Client: My target is a ribbon-helix-helix domain-containing protein from an unclassified Hyphomicrobium. The site is mostly helices and a connecting loop.

Target: MLQQRSWREGVPSDGKRPTKRSVIIGKRRTSVIIEDVFWDGLKEMARRRRRTMNRVLLEIATTADEGQSLSSAIRVAVFLHFYDIARGHI

Starting antibody Fv: VH: EVQLVESGGGLVQPKGSLKLSCATSGFDFSEYKMHWVRQAPGKDLEWVARIVPELRLYATYYAASVKDRITISRDDSQSMLYLEMNSLRSEDTAMYYCVRDGVSDFTIYSDFWGQGTTLTVSS VL: EIQMTQTTSSLSASLGDRVTISCRASQDISNRLNWYQQQPDGAVKLLIYYTSNLASGVPSRFSGSGSGTDYSLTITNLEQEDIATYFCQQRNSLPLTFGGGTKLEIK

Structure prediction before any mutation:
């Protein structure tokens, strides 16, 4: 039983499984556990802002409140970026 | 060299209005959370308001004592922070400080204070 | 909102002394506490962030410690320039709140 299947290229992950990512914030190496959909959103956000991933991560970390986890700060920043686009700039 | 220079203070009548300014230089203003903090003569420091950068859509938060009378705003192209105050009361008499805030669990410490500007609400 | 208490409002000490200034939070602030120095002319600078980290340019005779609700600032080898008012500030949640300050005088 042979089936030819098209690959689902460019489809974002469903975001069910967070993945550990190594990141650099300023001079500090650290890690974040975050779902692929938010990581992919962060890449797109960086591209649209014409910034490197590390630069956007530094901006996210600098604007975060104390007590906010880095993964939470990234998810919120990604959501707000696309939320702003959706609500009145499309 | 980081600088924060407040201006626009002075004497105002009760129920009057005033707009304070903070001119900043020596850093990328657009990346930082910014605050106003005040101190009435002989009193404790009191946090007044915060505005976050464009990355967080310029969201604002106000102390309950000043909510609905005060607007914090920023102009990233001019590196300026503002505090517009309406319906002024005698208890608004204070030294007002502009404060840069880059503090989080992940950042360089980068809290920096201006010299302050004095607002006096006459009786 | 989180209340910050500095029970000692003023403190006199001699040059070369060791002094400790206390700050108590009304709830756990998870070490999110800063110390500020306010000069007599009103100028304010950060001394200590996140309980125990020295801000840039601050002499090593300043140190901070604590956890939970109880925090302290220690100054050793007290110098004339240390005449100031010292404030703690919690940064765990908005509104950010300050302690009432401890005025340090040299006798």
């Amino acid at each position: 039983m042979l089936q030819q299947r098209s690959w689902r290229e460019g489809v974002p992950s469903d975001g069910k499984r967070p993945t550990k990512r190594s990141v650099i914030i300023g001079k500090r190496r650290t890690s974040v556990i975050i779902e692929d959909v938010f990581w992919d959103g962060l890449k797109e956000m960086a591209r649209r802002r014409r910034r490197t991933m590390n630069r956007v991560l530094l901006e996210i970390a600098t604007t975060a409140d104390e007590g906010q986890s880095l993964s939470s700060a990234i998810r919120v920043a990604v959501f707000l970026h696309f939320y702003d686009i959706a609500r009145g700039h499309i | 060299e980081v600088q924060l220079v407040e201006s626009g203070g002075g004497l105002v009548q009760p129920k009057g209005s005033l707009k304070l300014s903070c001119a900043t230089s020596g850093f990328d203003f657009s990346e930082y959370k910014m605050h106003w903090v005040r101190q009435a003569p002989g009193k404790d420091l009191e946090w007044v308001a915060r505005i976050v950068p464009e990355l967080r859509l310029y969201a604002t938060y106000y102390a309950a004592s000043v909510k609905d009378r005060i607007t914090i705003s920023r102009d990233d192209s001019q590196s300026m922070l503002y505090l517009e105050m309406n319906s002024l009361r005698s208890e608004d008499t204070a030294m007002y400080y502009c404060v840069r805030d880059g503090v989080s669990d992940f950042t360089i410490y980068s809290d920096f204070w201006g010299q302050g500007t004095t607002l006096t609400v006459s009786s | 909102e989180i209340q910050m208490t500095q029970t000692t409002s003023s403190l006199s000490a001699s040059l070369g002394d060791r002094v400790t200034i206390s700050c108590r939070a009304s709830q756990d602030i998870s070490n999110r506490l800063n110390w500020y120095q306010q000069q007599p002319d009103g100028a304010v600078k950060l001394l200590i962030y996140y309980t125990s980290n020295l801000a840039s340019g601050v002499p090593s005779r300043f140190s901070g410690s604590g956890s939970g609700t109880d925090y302290s600032l220690t100054i050793t080898n007290l110098e004339q320039e240390d005449i100031a008012t010292y404030f703690c500030q919690q940064r765990n949640s908005l509104p950010l709140t300050f302690g009432g300050g401890t005025k340090l005088e040299i006798k």

Consultant: All structures and outcomes here are computed, not measured. Numbering is sequential along each chain. Binder residues are marked heavy or light; all others are the target's.

Client: Take glutamate in place of heavy Asp28, which pairs with Arg55, and histidine in place of heavy Val52, which lacks steady contact. Which is expected to bind more tightly, mutant or start?

Consultant: The mutant is predicted to, and becomes the incumbent, our best so far. Heavy Glu28 loses the salt bridge, but heavy His52 hydrogen-bonds to Asp65 and the Thr63 backbone, probably outweighing that loss.

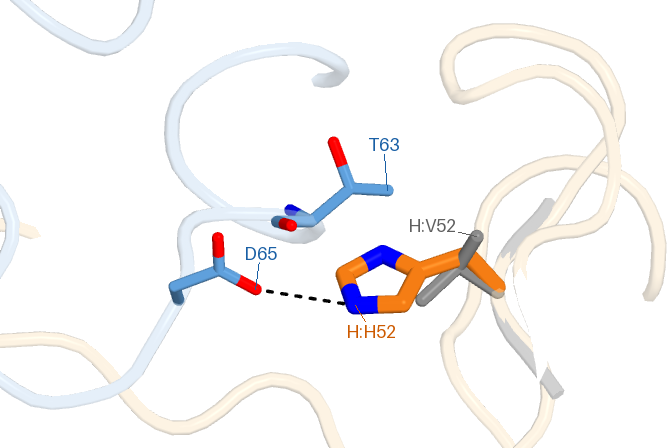
Histidine (orange) in place of heavy Val52 (gray), with target Thr63 and Asp65 (blue). The close-ups each come from a single predicted structure, whose polar contacts are dashed; a bond that most other predictions lack is treated as absent in the text.

Client: Would it hurt to put asparagine in place of heavy Asp101, grazing Thr62, and isoleucine in place of both heavy Phe106, against Ala61 and Leu70, and light Leu94, against Glu66?

Consultant: Yes, badly, in the prediction. No reliable pose emerges, so contacts cannot explain why.

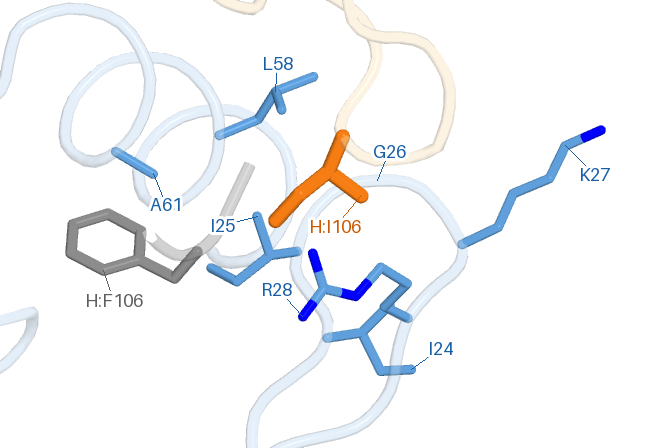
Isoleucine in place of heavy Phe106, overlaid on the incumbent's pose, near Ile25, Arg28 and Ala61.

Client: Briefly: lysine in place of heavy Glu54, which pairs with Arg49 near Asp84, plus serine in place of heavy Val103 and leucine in place of heavy Ile108, both without steady contacts?

Consultant: Predicted binding improves, and all three carry forward. Heavy Lys54 only brushes Asp84 and Ile90. Removing repulsion from Asp84 may help, though no mutation is isolated.

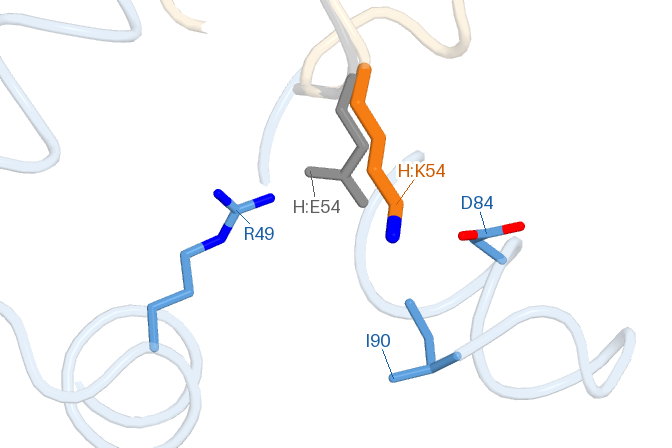
Lysine in place of heavy Glu54, with Arg49, Asp84 and Ile90.

Client: Is it predicted to be stickier with arginine in place of heavy Ser104, leucine in place of heavy Phe106 and isoleucine in place of light Leu96? Their current partners include the Ala61 backbone, Leu70 and Glu66, respectively.

Consultant: No, less sticky in the prediction. The pose changes, with heavy Arg104 pairing with Asp84 near like-charged Arg87, and heavy Leu106 moving to Glu59 and Ile60. That arrangement presumably fits less well.

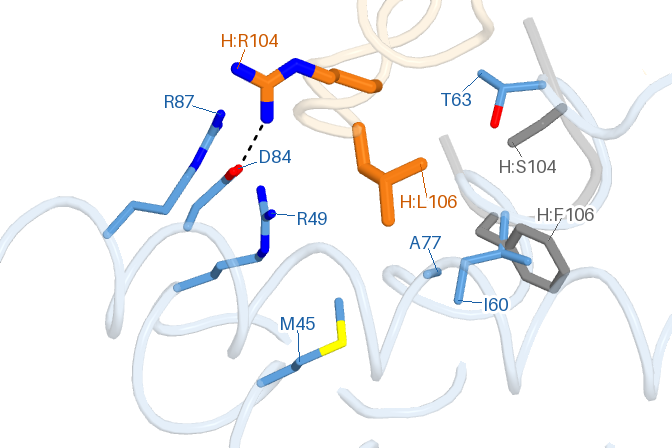
Heavy Leu106 and heavy Arg104 mutations, with the old binder overlaid on the new pose, near Ile60, Asp84 and Arg87.

Client: Is it expected to bind less well with isoleucine in place of heavy Leu57, tyrosine in place of heavy Ser103 and phenylalanine in place of light Leu96? The first touches Leu80 and Asp84, the second grazes Thr62, the third meets Glu66.

Consultant: Yes, far less well, as modelled. Heavy Ile57 keeps its partners and both rings touch Glu66, but heavy His52 loses its Thr63 bond. The rings' bulk may disturb the fit.

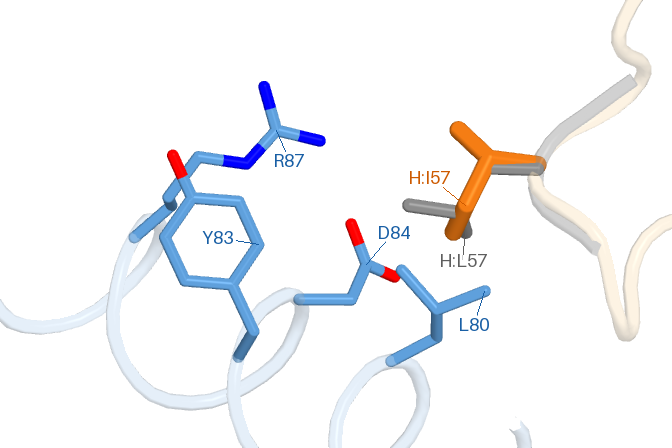
Isoleucine in place of heavy Leu57, with Leu80, Tyr83 and Asp84.

Client: Consider threonine in place of heavy Arg56, bonded to Thr63, Asp65 and Gln68; glutamate in place of heavy Leu57, on Leu80 and Asp84; and glutamine in place of light Leu94, on Glu66. Which design has the tighter computed binding?

Consultant: The incumbent, by a wide predicted margin. The mutant cannot be placed reliably. Losing arginine's bonds and putting an acid beside Asp84 are plausible causes.

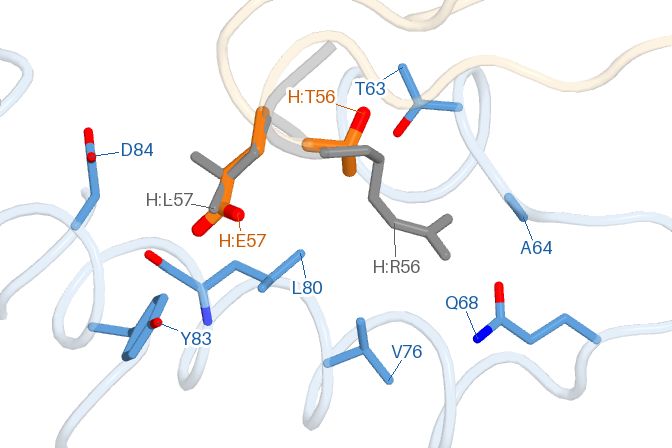
Heavy Thr56 and heavy Glu57 mutations, overlaid on the incumbent's pose, near Thr63, Leu80 and Asp84.

Client: Could glycine in place of heavy Leu55, which covers Glu59, Ile60 and Thr63, hurt alongside asparagine in place of light Ser93, which skims Glu66?

Consultant: Yes, a large loss is expected. Light Asn93 still skims Glu66, while heavy Gly55 merely brushes Leu80, suggesting that leucine's packing matters.

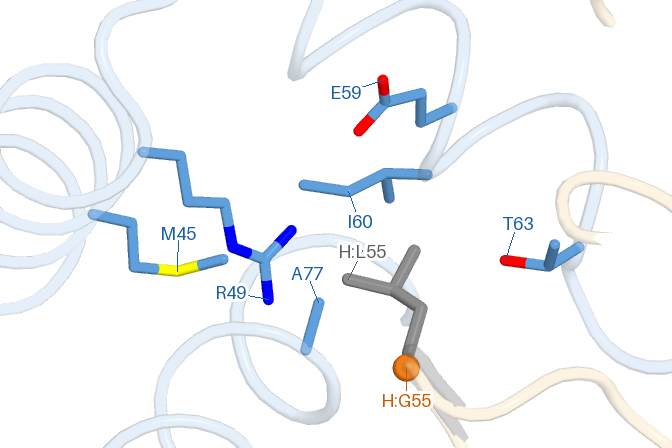
Glycine in place of heavy Leu55, with Glu59, Ile60 and Thr63.

Client: In short, what about serine in place of heavy Arg50, paired with Asp65 and Glu66, and leucine in place of heavy Phe106, against Ala61 and Gln68 through Leu70?

Consultant: That greatly impairs computed binding. Heavy Ser50 makes no steady contact, and heavy Leu106 covers less, despite a backbone bond to Arg28. Lost charge pairing and reduced packing may both contribute.

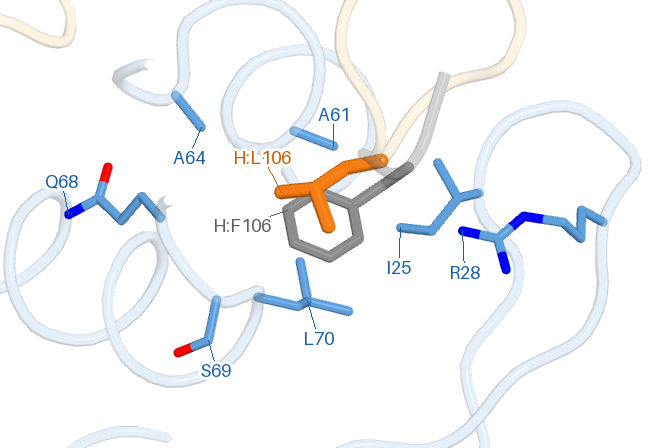
Leucine in place of heavy Phe106, with Arg28, Ala61 and Leu70.

Client: Is it modelled as stickier with methionine in place of that same heavy Phe106, plus threonine in place of heavy Glu31, which pairs with Arg51 and Arg55 near Glu59?

Consultant: Yes, predicted stickier, and both join the incumbent. Heavy Thr31 rests on Glu59 while heavy Glu28 takes over both salt bridges. Heavy Met106 touches Ala61, Ser69 and Leu70, its backbone bonding to Arg28. Better charge placement or methionine's flexibility could be responsible.

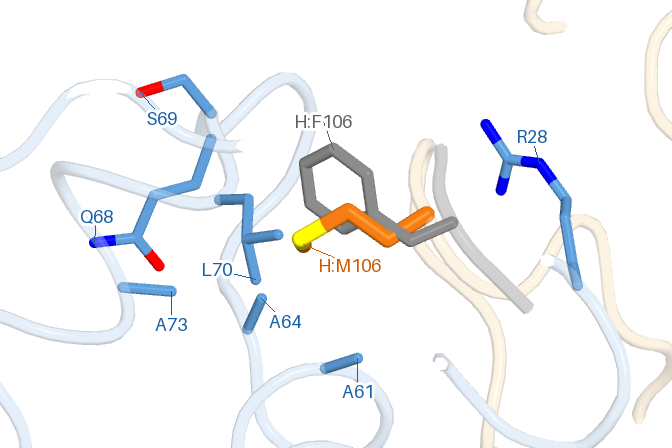
Methionine in place of heavy Phe106, with Arg28, Ala61, Ser69 and Leu70.

Client: Does predicted binding weaken with valine in place of heavy Ser103, grazing Thr62 and Ala64, and glutamine in place of heavy Thr107, against Ala61?

Consultant: Yes, sharply, in the model. Heavy Val103 meets Ala61 and Thr62, but heavy Gln107 disengages, and heavy Ser104 and heavy Met106 lose their hydrogen bonds. That binder loop probably shifts.

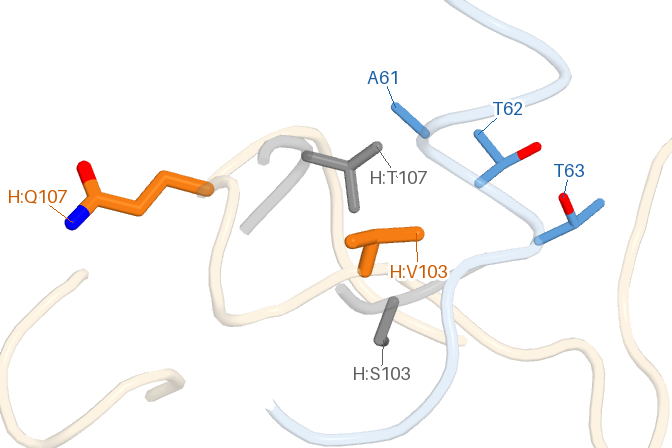
Heavy Val103 and heavy Gln107 mutations, with Ala61, Thr62 and Thr63.

Client: Try arginine in place of heavy Lys33, contacting Thr63 and Ala64, and isoleucine in place of heavy Leu55, contacting Met45, Glu59, Ile60 and Thr63. Which design is expected to hold tighter?

Consultant: Predictions strongly favor the incumbent. Both new residues lose Thr63, and heavy Arg50 loses its salt bridges. Shape seems to matter even when chemistry is conserved.

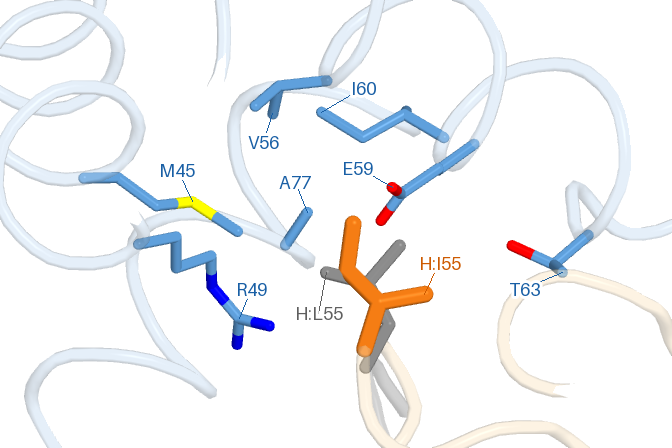
Isoleucine in place of heavy Leu55, with Met45, Glu59, Ile60 and Thr63.

Client: Is there harm in phenylalanine in place of heavy Glu28, paired with Arg51 and Arg55, plus asparagine in place of light Arg91, scarcely reaching Glu66?

Consultant: Yes, severe harm is predicted, with no dependable pose. A neutral ring cannot form those salt bridges, which may be why.

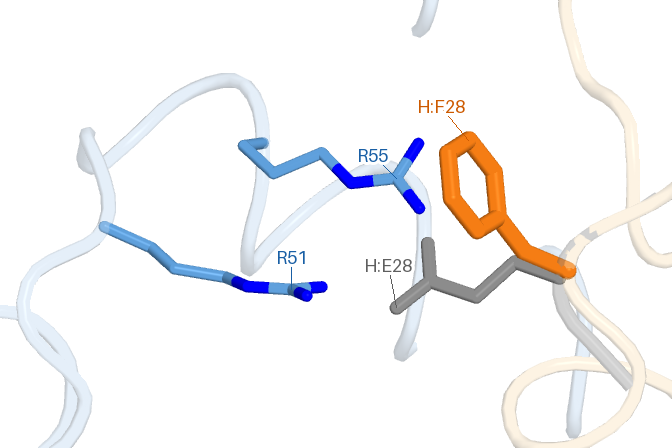
Phenylalanine in place of heavy Glu28, overlaid on the incumbent's pose, near Arg51 and Arg55.

Client: Briefly: tryptophan in place of light Arg32, brushing Gly67, and asparagine in place of light Leu94, on Glu66?

Consultant: Modelled binding falls steeply. Light Trp32 covers Glu66 and Gly67, but light Asn94 disengages, heavy Arg50 loses Glu66 and heavy His52 loses Asp65. The added packing apparently cannot compensate.

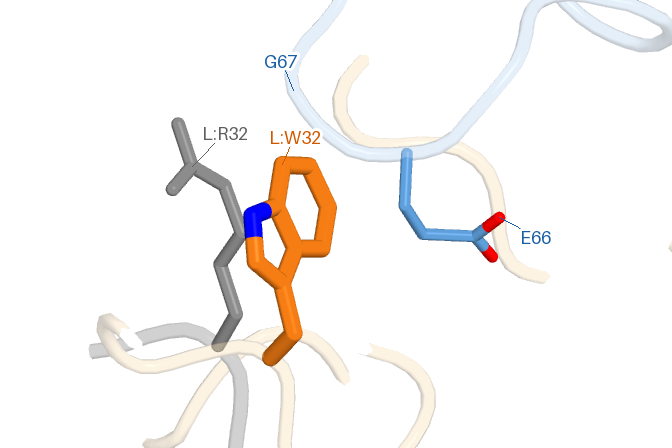
Tryptophan in place of light Arg32, with Glu66 and Gly67.

Client: Is it predicted to be any stickier with serine in place of heavy Thr31, on Glu59; asparagine in place of heavy Gly102, skimming Thr62; and valine in place of light Leu96, on Glu66?

Consultant: No, predicted about equally sticky, so the incumbent stays. All three new residues only graze the target, and gains and losses elsewhere may cancel.

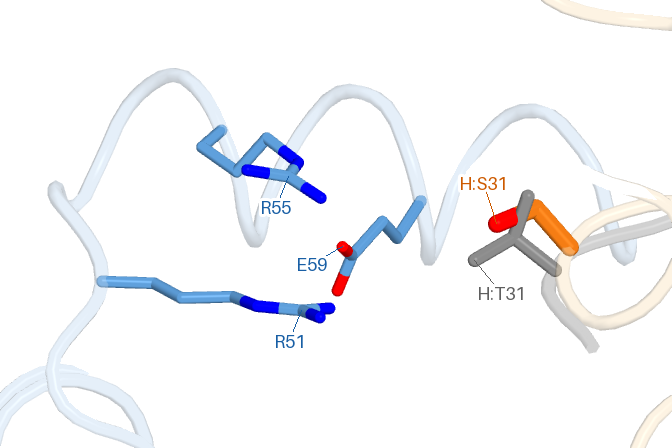
Serine in place of heavy Thr31, with Arg51, Arg55 and Glu59.

Client: Is it predicted to bind less well with lysine in place of heavy Arg56, contacting Thr63, Asp65 and Val76; serine in place of heavy Asp105, on Gly67; and histidine in place of light Leu96, on Glu66?

Consultant: Yes, weaker binding is expected. Heavy Ser105's backbone bonds to Arg49 and light His96 to Glu66, but heavy Lys56 keeps only Asp65. Charge alone may not replace arginine's broader contacts.

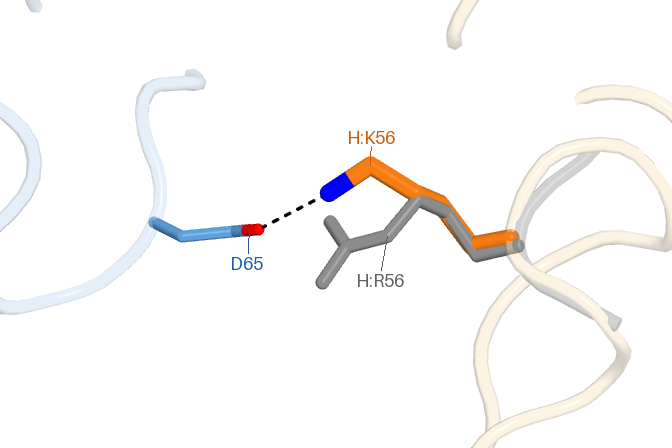
Lysine in place of heavy Arg56, with the old binder overlaid on the new pose, near Asp65.

Client: Which design is best overall?

Consultant: The one carrying heavy-chain Glu28, Thr31, His52, Lys54, Ser103, Met106 and Leu108, with the light chain unchanged. It is predicted to bind far better than the start, with a confidently modelled interface.

Its sequence: VH: EVQLVESGGGLVQPKGSLKLSCATSGFEFSTYKMHWVRQAPGKDLEWVARIHPKLRLYATYYAASVKDRITISRDDSQSMLYLEMNSLRSEDTAMYYCVRDGSSDMTLYSDFWGQGTTLTVSS VL: EIQMTQTTSSLSASLGDRVTISCRASQDISNRLNWYQQQPDGAVKLLIYYTSNLASGVPSRFSGSGSGTDYSLTITNLEQEDIATYFCQQRNSLPLTFGGGTKLEIK

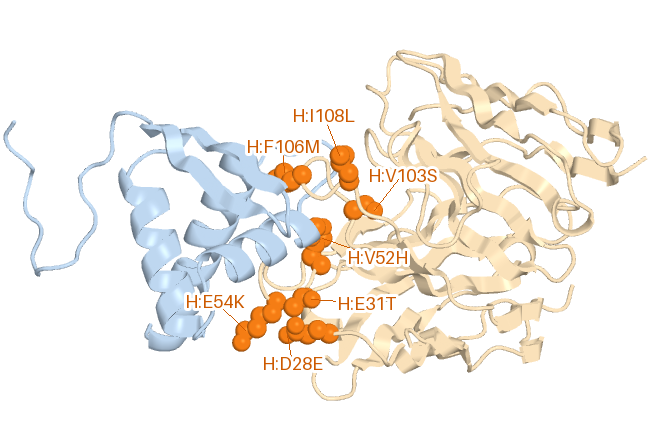
The final complex, target pale blue and binder pale orange, with side chains changed from the start as orange spheres.

Client: What does this target want from a binder?

Consultant: The predictions favor positive charges and hydrogen-bond donors around Thr63 through Glu66, supplied by heavy-chain Lys33, Arg50, His52 and Arg56, and an acid at heavy 28 facing Arg51 and Arg55. They favor leucines at heavy 55 and 57 against the helices, methionine at heavy 106 by Leu70, small polar residues at heavy 104 and 107 by Ala61, and light Leu94 against Glu66.

Because mutations come in groups, individual roles remain inferences. Still, the predictions argue against acids near Asp84, shrinking or reshaping heavy Leu55, and adding bulky rings around Glu66 at the expense of existing polar bonds.